The target is a bacterial high-potential iron-sulfur protein, a member of a family of small electron carriers. The site combines short helical stretches near its N-terminus with neighbouring loops, mixing hydrophobic side chains with glutamines and lysines.

The target sequence is MTDETSRRNVLRAGLGMLAGALIPARALAQQKIAQKLVQYQEKPKGPQECDNCLHFVPPASCKMVDGKINPKGWCQLYAPKPKS

The binder is a nanobody, which starts as QVQLQESGGGLVQAGGSLRLSCAASGGVSSILLAAWFRQAPGKAREFAAGILGRDGYTDYEDSVKGRFTISRDNAKNTMYLQMNSLKPEDTAVYYCAAVTRVYDYSRGGYVHEMYWGKGTQVTVSS

Predicted starting complex, target first:
Amino acid sequence: MTDETSRRNVLRAGLGMLAGALIPARALAQQKIAQKLVQYQEKPKGPQECDNCLHFVPPASCKMVDGKINPKGWCQLYAPKPKS
Amino acid sequence: QVQLQESGGGLVQAGGSLRLSCAASGGVSSILLAAWFRQAPGKAREFAAGILGRDGYTDYEDSVKGRFTISRDNAKNTMYLQMNSLKPEDTAVYYCAAVTRVYDYSRGGYVHEMYWGKGTQVTVSS
């Protein structure tokens, strides 16, 4: 027996389940940036707003910024959607 | 491609100081936001300090406020974390993270991407 193989086998046998199916949501979550750091606001900045931002995920989320996002909001990470 | 490299970690006695550096390379046009996260043994990775690229606004996790100072040198594409009055509870792997502006040839325009360094160990002995 090898130490590396025994260590991995013990972990897998101890759970008795598929590792991918039971990975905690916290372990899989991308760490997002807090709204305070990016100076998030719930109103647009000129023509810029979350619903025309590259990072917006409808109806109320962002790929990069944590928490609920107003589609008419804005933050310092705003980027316009590409034309294509 | 953009790469972040941390340096300056190591072993230090409680009450001591360390300065971490995070250098960005690989076609960085601008850094919109830079941050340090840390992961103590057995814990989730947590935000420690961050700085906005445009106006230099900073934010700190409460337990490091007053002891840690984040700063940056835009000309060098480098960010720093000055860590003073270190405690054993500050022992962690410290990760540099940055949001940068990169050109996306498939989209024909600039996008924002988040990058992570490999981490640097900080160990504070009592």

Numbering runs sequentially along each chain rather than by an antibody scheme. All structures and changes in binding here are computed, not measured.

At the outset, the nanobody's framework meets target Q31, CDR2 covers target K36 to Q39, and CDR1 and CDR3 converge on target L77. Mutations are always in the binder, and each mutant is built on and compared with the baseline, the best design so far.

We begin in CDR3 with V99->A and R107->S, which in terms of predicted binding are a step backward. V99 sits against target M64 and L77, and R107 against target P82. Both replacements are shorter and presumably cover less surface, but the mutant cannot be placed reliably on the target.

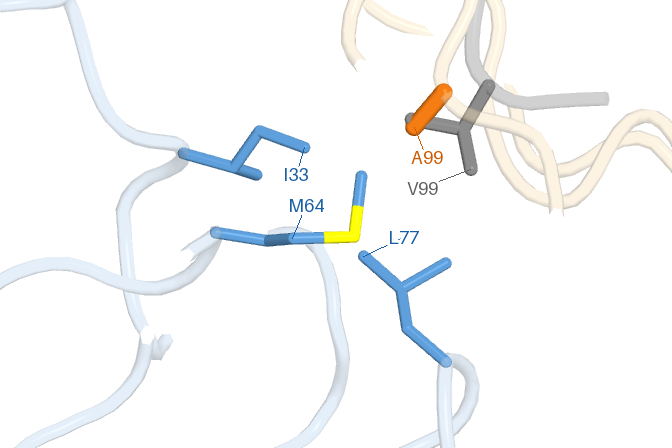
V99->A overlaid on the baseline pose near target I33, M64 and L77, with the old side chain gray, the new one orange and target residues blue. Dashes in these pictures mark polar contacts in a single prediction; a bond that most other predictions lack is treated as absent in the text.

Per the model, H112->Y probably lowers affinity. This CDR3 histidine lies against target H55, L77 and A79 and hydrogen-bonds to the L77 backbone. Tyrosine cannot make that bond in the same way and may fit poorly in this setting, though the pose is too uncertain to tell.

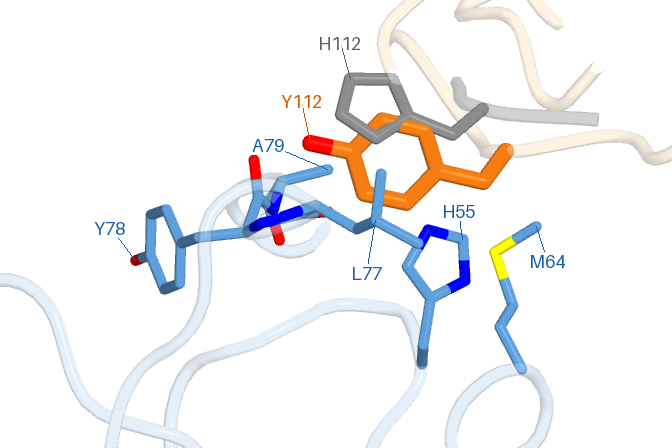
H112->Y overlaid on the baseline pose, with target H55, L77 and A79.

For G50->W, I51->V and Y57->K in CDR2, the predicted outcome is a loss of affinity. G50 and I51 only graze target L37, while Y57 spans target K36, L37 and Q39. No dependable pose emerges; the tryptophan may be too bulky, or the lysine repelled by target K36.

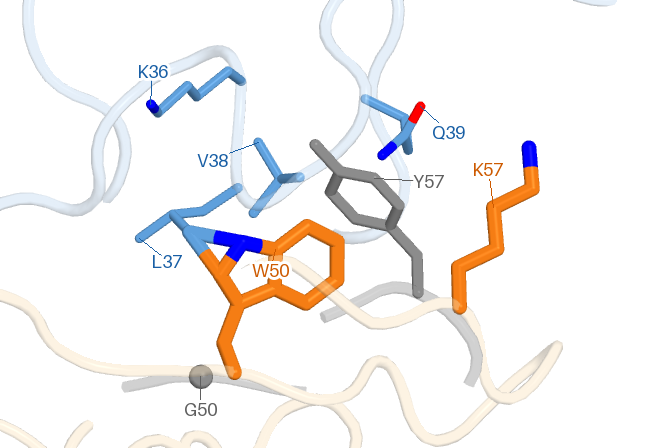
Y57->K and G50->W beside target K36 to Q39.

Computationally, the mutant carrying Y57->H binds comparably to the baseline. The pose shifts, and the smaller ring keeps target Q39 while letting go of K36 and L37. Those tyrosine contacts seem dispensable.

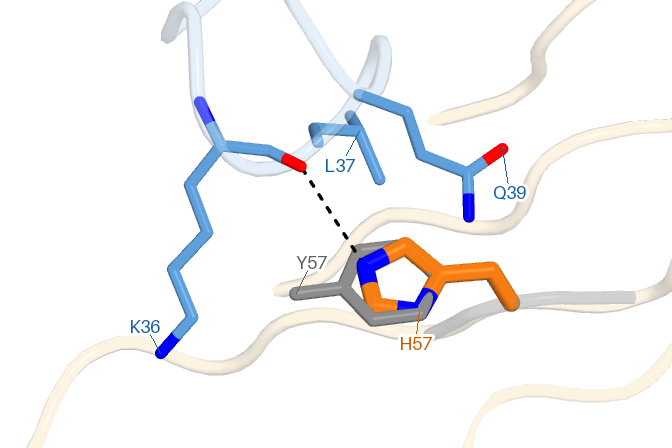
Y57->H near target K36, L37 and Q39, with the old binder overlaid on the new pose.

If we introduce L32->K in CDR1 and V111->P in CDR3, we see tighter predicted binding. The leucine rested on target L77, whereas the lysine lies along target Q76 and hydrogen-bonds to its side chain and backbone. Proline keeps the contact with target L54 and may stiffen the loop. As the pose shifts, binder H112 gains a backbone hydrogen bond to target H55 but leaves A79, and binder R107 leaves target P82. Either mutation could be responsible, and both enter the baseline.

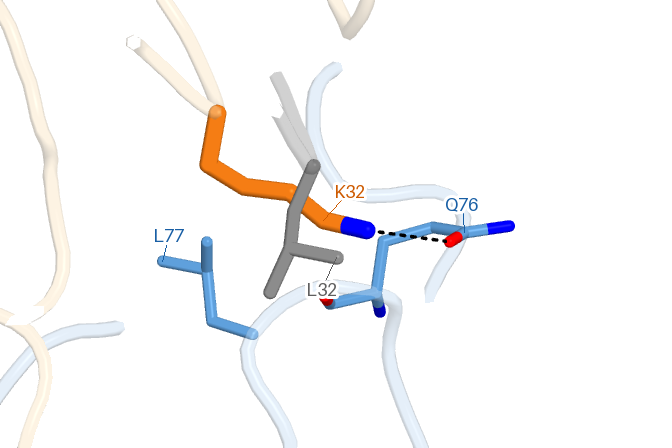
L32->K beside target Q76 and L77.

In terms of predicted binding, H112->Y on this new baseline is a large improvement. Tyrosine gives up the hydrogen bond to the target L77 backbone, keeps the backbone bond to target H55, and lies against both residues. Binder R101 also gains a hydrogen bond to the target Y78 backbone. The same mutation hurt earlier, so K32 and P111 have probably changed the setting enough for the larger ring to fit. Y112 is carried forward.

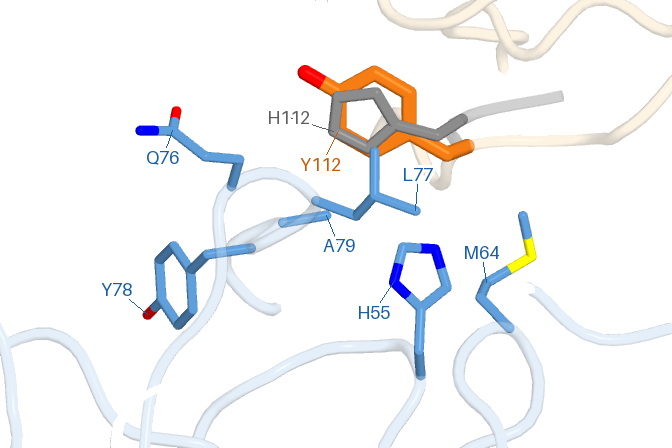
H112->Y among target H55, M64 and Q76 to A79.

Per the model, K32->A with Y112->L and M114->L in CDR3 probably lowers affinity sharply. Alanine cannot reproduce the lysine's hydrogen bonds to target Q76, the aromatic ring against target H55 and L77 is gone, and the side chain meeting target I33 becomes branched. With no trustworthy pose, we cannot apportion the loss.

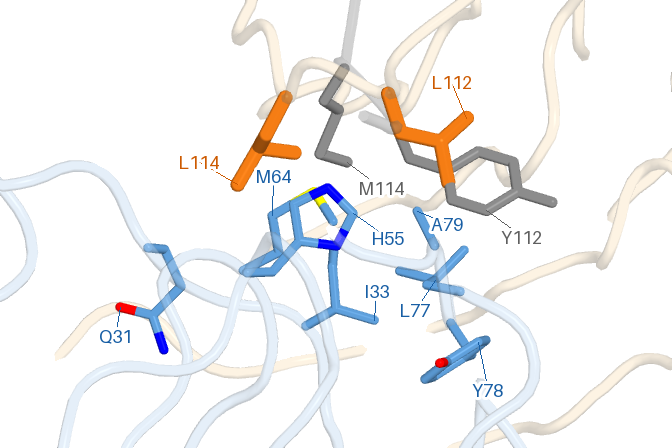
Y112->L and M114->L with target I33, H55, M64 and L77.

For L52->D in CDR2 with G109->S and Y110->R in CDR3, the prediction is a large loss of affinity. L52 nestles against target Q39 and Q76, while G109 and Y110 skim the surface around target L54. The mutant's placement is uncertain, but burying a carboxylate where leucine sat is plausibly costly.

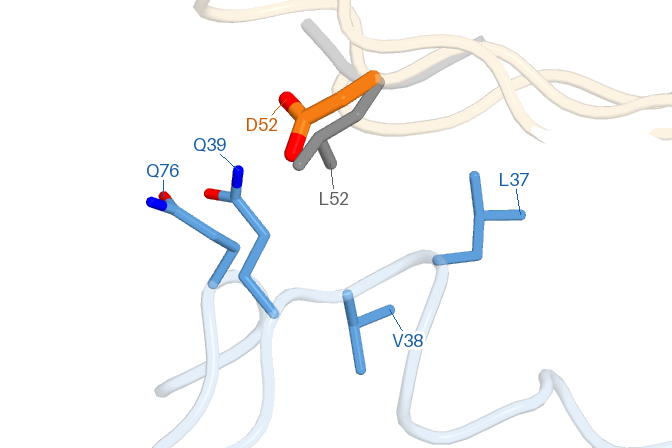
L52->D overlaid on the baseline pose, near target L37, V38, Q39 and Q76.

Computationally, the CDR3 mutant with R107->G, G109->Q and Y110->F binds less well than the baseline. Glutamine makes fuller contact with target L54 and P82, and phenylalanine stays as peripheral as the tyrosine. Removing the arginine takes a positive charge away from target K63 but sacrifices a hydrogen bond to the target L54 backbone. Binder R101 also loses its bond to target Y78. These losses, or a floppier loop, may outweigh the gain.

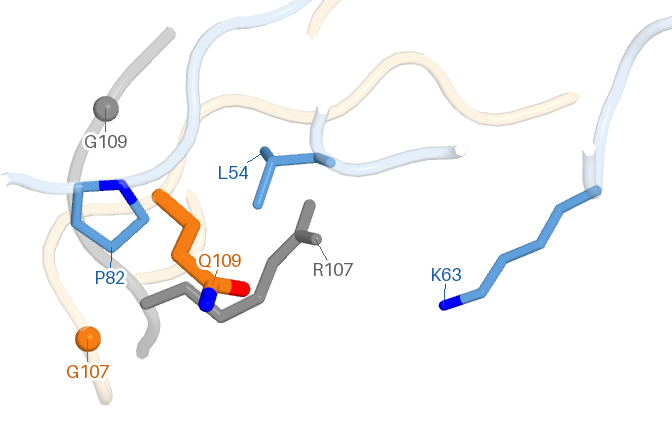
G109->Q and R107->G with target L54, K63 and P82.

If we introduce I51->V alone, predicted binding holds steady. The pose shifts, but either side chain merely brushes target L37, so the missing carbon appears to matter little.

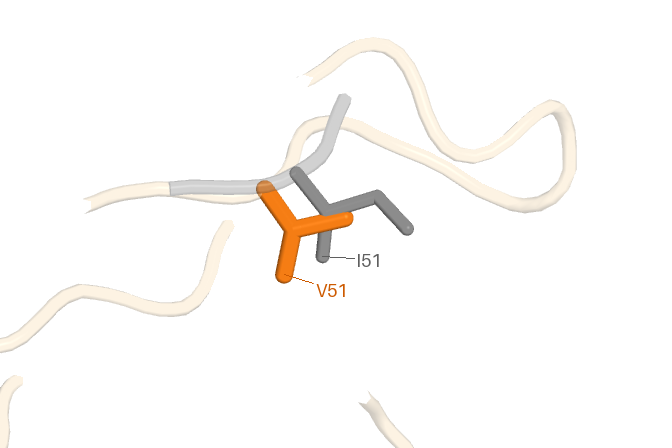
I51->V, with no target residue close enough to draw.

In terms of predicted binding, A34->M in CDR1 with R54->K in CDR2 is neither a gain nor a loss. Neither position has a persistent target contact, before or after. Elsewhere, framework F37 picks up target K32 and I33 and framework A44 reaches target A27, while binder R101 loses its bond to target Y78.

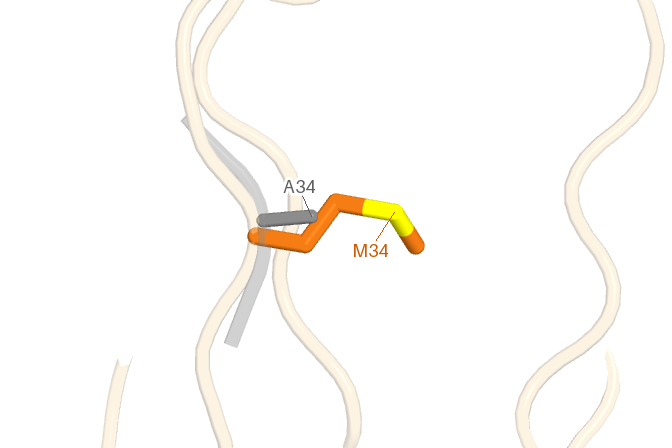
The binder's A34->M, with no target residue within drawing range.

Per the model, A34->M with T100->V and G109->V in CDR3 probably boosts affinity. Where glycine hardly reached, valine lays a compact hydrophobic group against target L54 and P82. M34 and V100 make no lasting target contact, so any effect of theirs is likely indirect. Framework F37 again gains target K32 and I33, and F47 gains target A34. Binder R107 moves away from the like charge of target K63, while the binder's R101 and W116 lose target Y78 and Q31, respectively. V109 is an attractive explanation, but it is not tested alone, and Q109 reached the same residues in a losing mutant. All three mutations join the baseline.

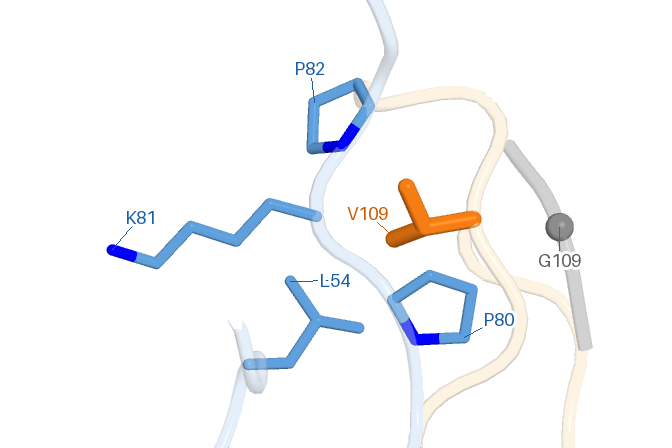
G109->V near target L54 and P80 to P82, with the old binder overlaid on the new pose.

For I51->F, Y57->L and T58->W in CDR2, the predicted outcome is lower affinity. The new aromatics make no more than glancing contact with target L37, and leucine retains only target Q39. Histidine at 57 gave up the same contacts harmlessly, so the interface does not readily explain this loss; the added bulk may strain the loop.

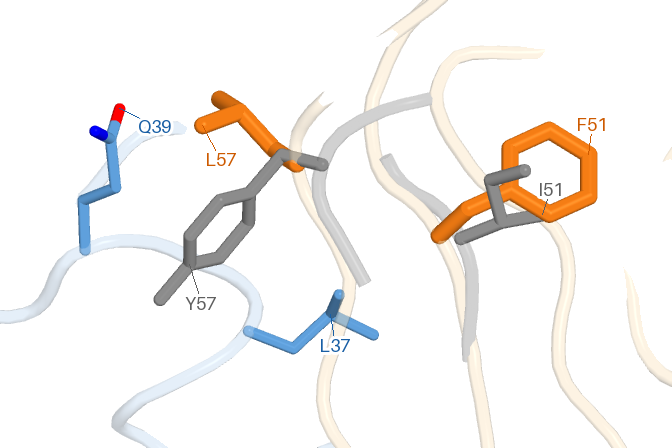
Y57->L and I51->F near target L37 and Q39, with the old binder overlaid on the new pose.

Computationally, the mutant with D59->G in CDR2 and P111->R binds about as well as the baseline. Glycine gives up the aspartate's contact with target K36 and most of that with L37, but K36 finds a salt bridge with binder D62 and a hydrogen bond to the binder Y60 backbone. Arginine still meets target L54, where binder R107 takes over from V109, and binder M114 loses target M64. The exchanges seem to balance.

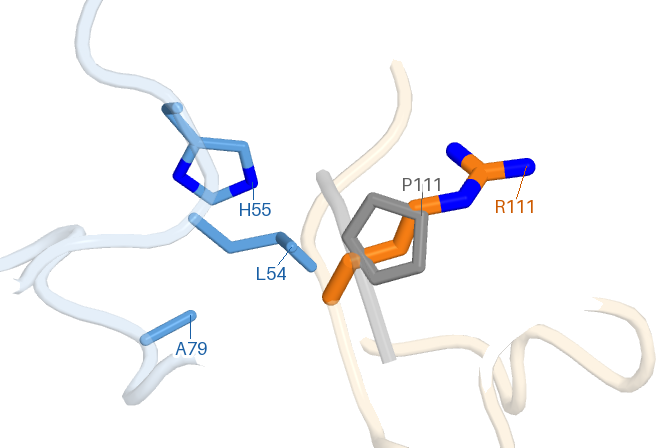
P111->R beside target L54, H55 and A79.

If we introduce L52->F, V99->I and R101->K, we expect looser binding. Phenylalanine trades target Q39 for L37 while keeping Q76, isoleucine retains target I33, M64 and L77, and lysine loses the arginine's faint contact with target P80. Binder K32 also slips off target Q76, and Y57 off target Q39, suggesting that the larger side chains displace their neighbours.

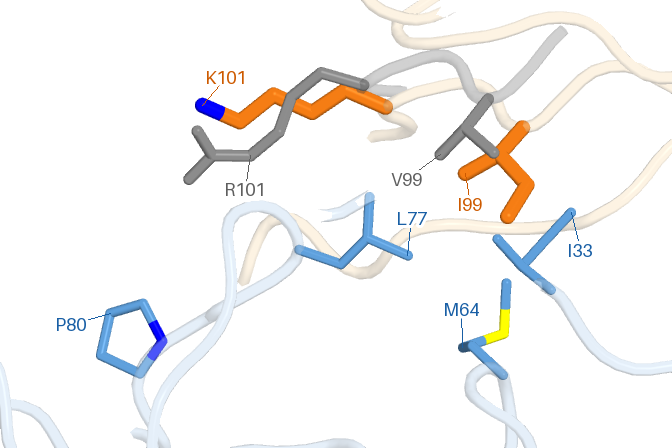
V99->I and R101->K with target I33, M64, L77 and P80.

In terms of predicted binding, Y57->N leaves us level with the baseline. Asparagine keeps target Q39 and replaces the ring's contacts with hydrogen bonds to the backbone of target K36 and L37. A small polar group can apparently stand in for the aromatic here.

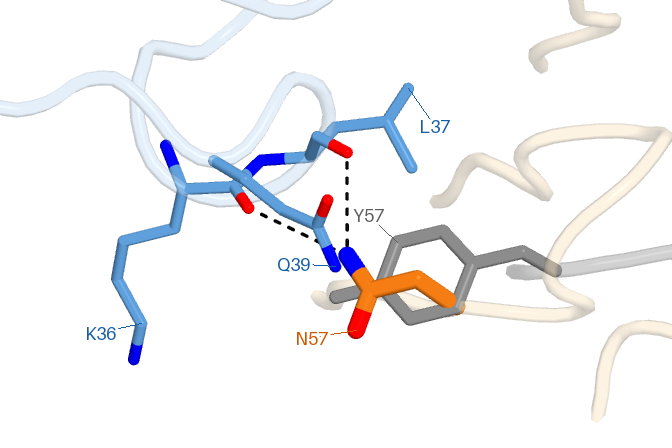
Y57->N beside target K36, L37 and Q39.

Per the model, K32->N with D59->Q probably weakens binding considerably. In this baseline the lysine lies against target Q76 and L77, and the shorter asparagine reaches only L77. Glutamine preserves the contacts with target K36 and L37, without the complementary charge. Framework F37 and F47 lose target K32 and A34, respectively, though binder K65 no longer sits close to the like charge of target K36. Since D59 could be removed in another combination, I suspect position 32 more.

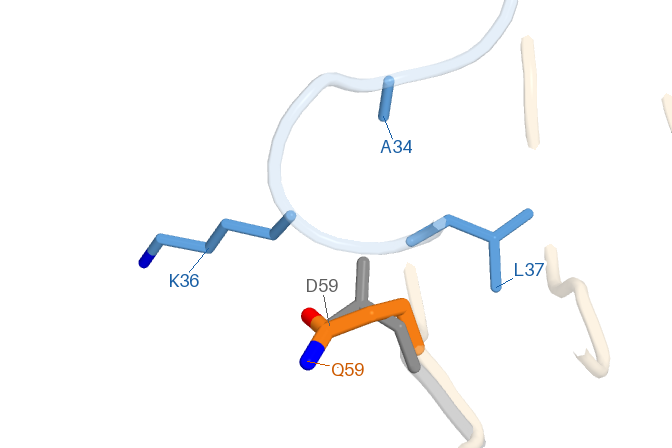
D59->Q near target A34, K36 and L37.

For K32->Q and V99->T, the prediction is a steep drop in affinity. Glutamine hydrogen-bonds to the target Q76 backbone and touches L77, but no longer lies along Q76. Threonine keeps target L77 while losing I33 and M64, and binder M114 loses M64 too. A hydroxyl probably suits this hydrophobic patch poorly, although either mutation could drive the loss.

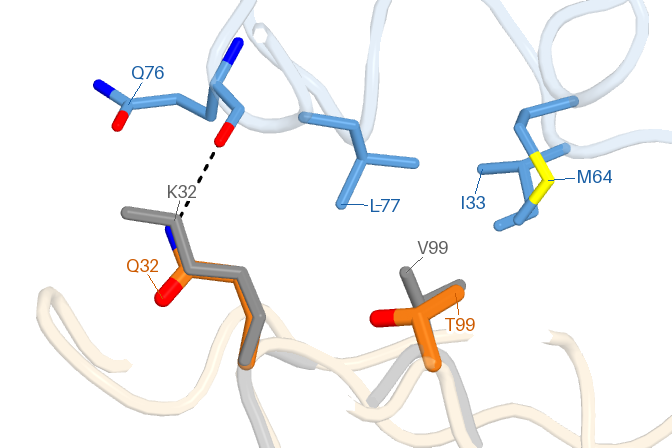
V99->T and K32->Q with target I33, M64, Q76 and L77.

Computationally, the mutant with G50->Y and R101->W binds far worse than the baseline. The original residues only skirt target L37 and P80, respectively, and the mutant has no convincing pose. As with tryptophan at 50, there may be no room for a ring, though neither is tested alone.

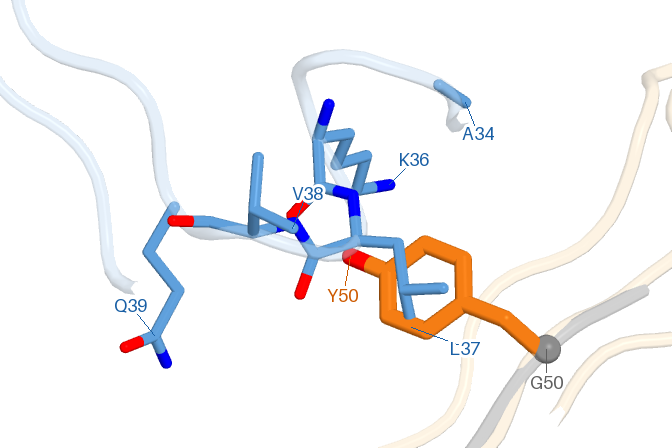
G50->Y overlaid on the baseline pose, near target A34 and K36 to Q39.

The best design therefore carries L32->K, A34->M, T100->V, G109->V, V111->P and H112->Y. It is predicted to bind far better than the start, with a confidently modelled interface.

Its sequence is QVQLQESGGGLVQAGGSLRLSCAASGGVSSIKLMAWFRQAPGKAREFAAGILGRDGYTDYEDSVKGRFTISRDNAKNTMYLQMNSLKPEDTAVYYCAAVVRVYDYSRGVYPYEMYWGKGTQVTVSS

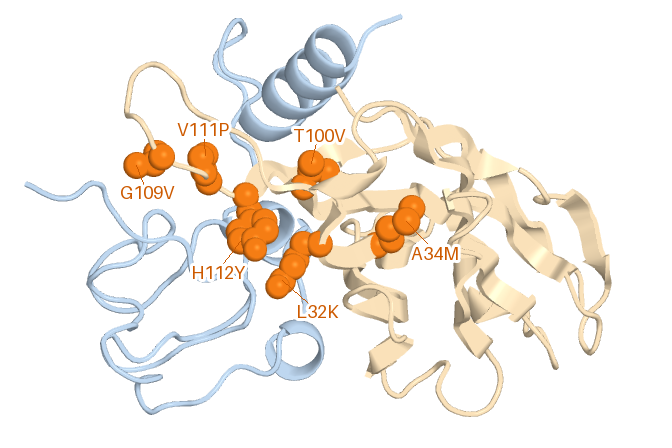
The final complex, with the target pale blue, the binder pale orange and the side chains that differ from the start as orange spheres.

The predictions favor a binder that surrounds target L77, with a long lysine at 32 alongside target Q76, valine at 99 and methionine at 114 against target I33 and M64, and tyrosine at 112 against target H55 and L77. That tyrosine is the clearest single gain, but only once K32 and P111 are present. Compact nonpolar residues at 109 and 111 suit the target's L54 and P82 patch, although arginine at 111 is tolerated in one combination. Binder L33, F37, A44, R45 and F47 cover the target from A27 to L37, and leucine at 52 meets target Q39 and Q76. Position 57 is more forgiving, accepting tyrosine, histidine or asparagine.

The predictions argue against shortening K32, replacing V99 or L52, and crowding positions 50, 51 and 58 with aromatics. Those warnings all come from combined mutations, so they are less certain for any one residue.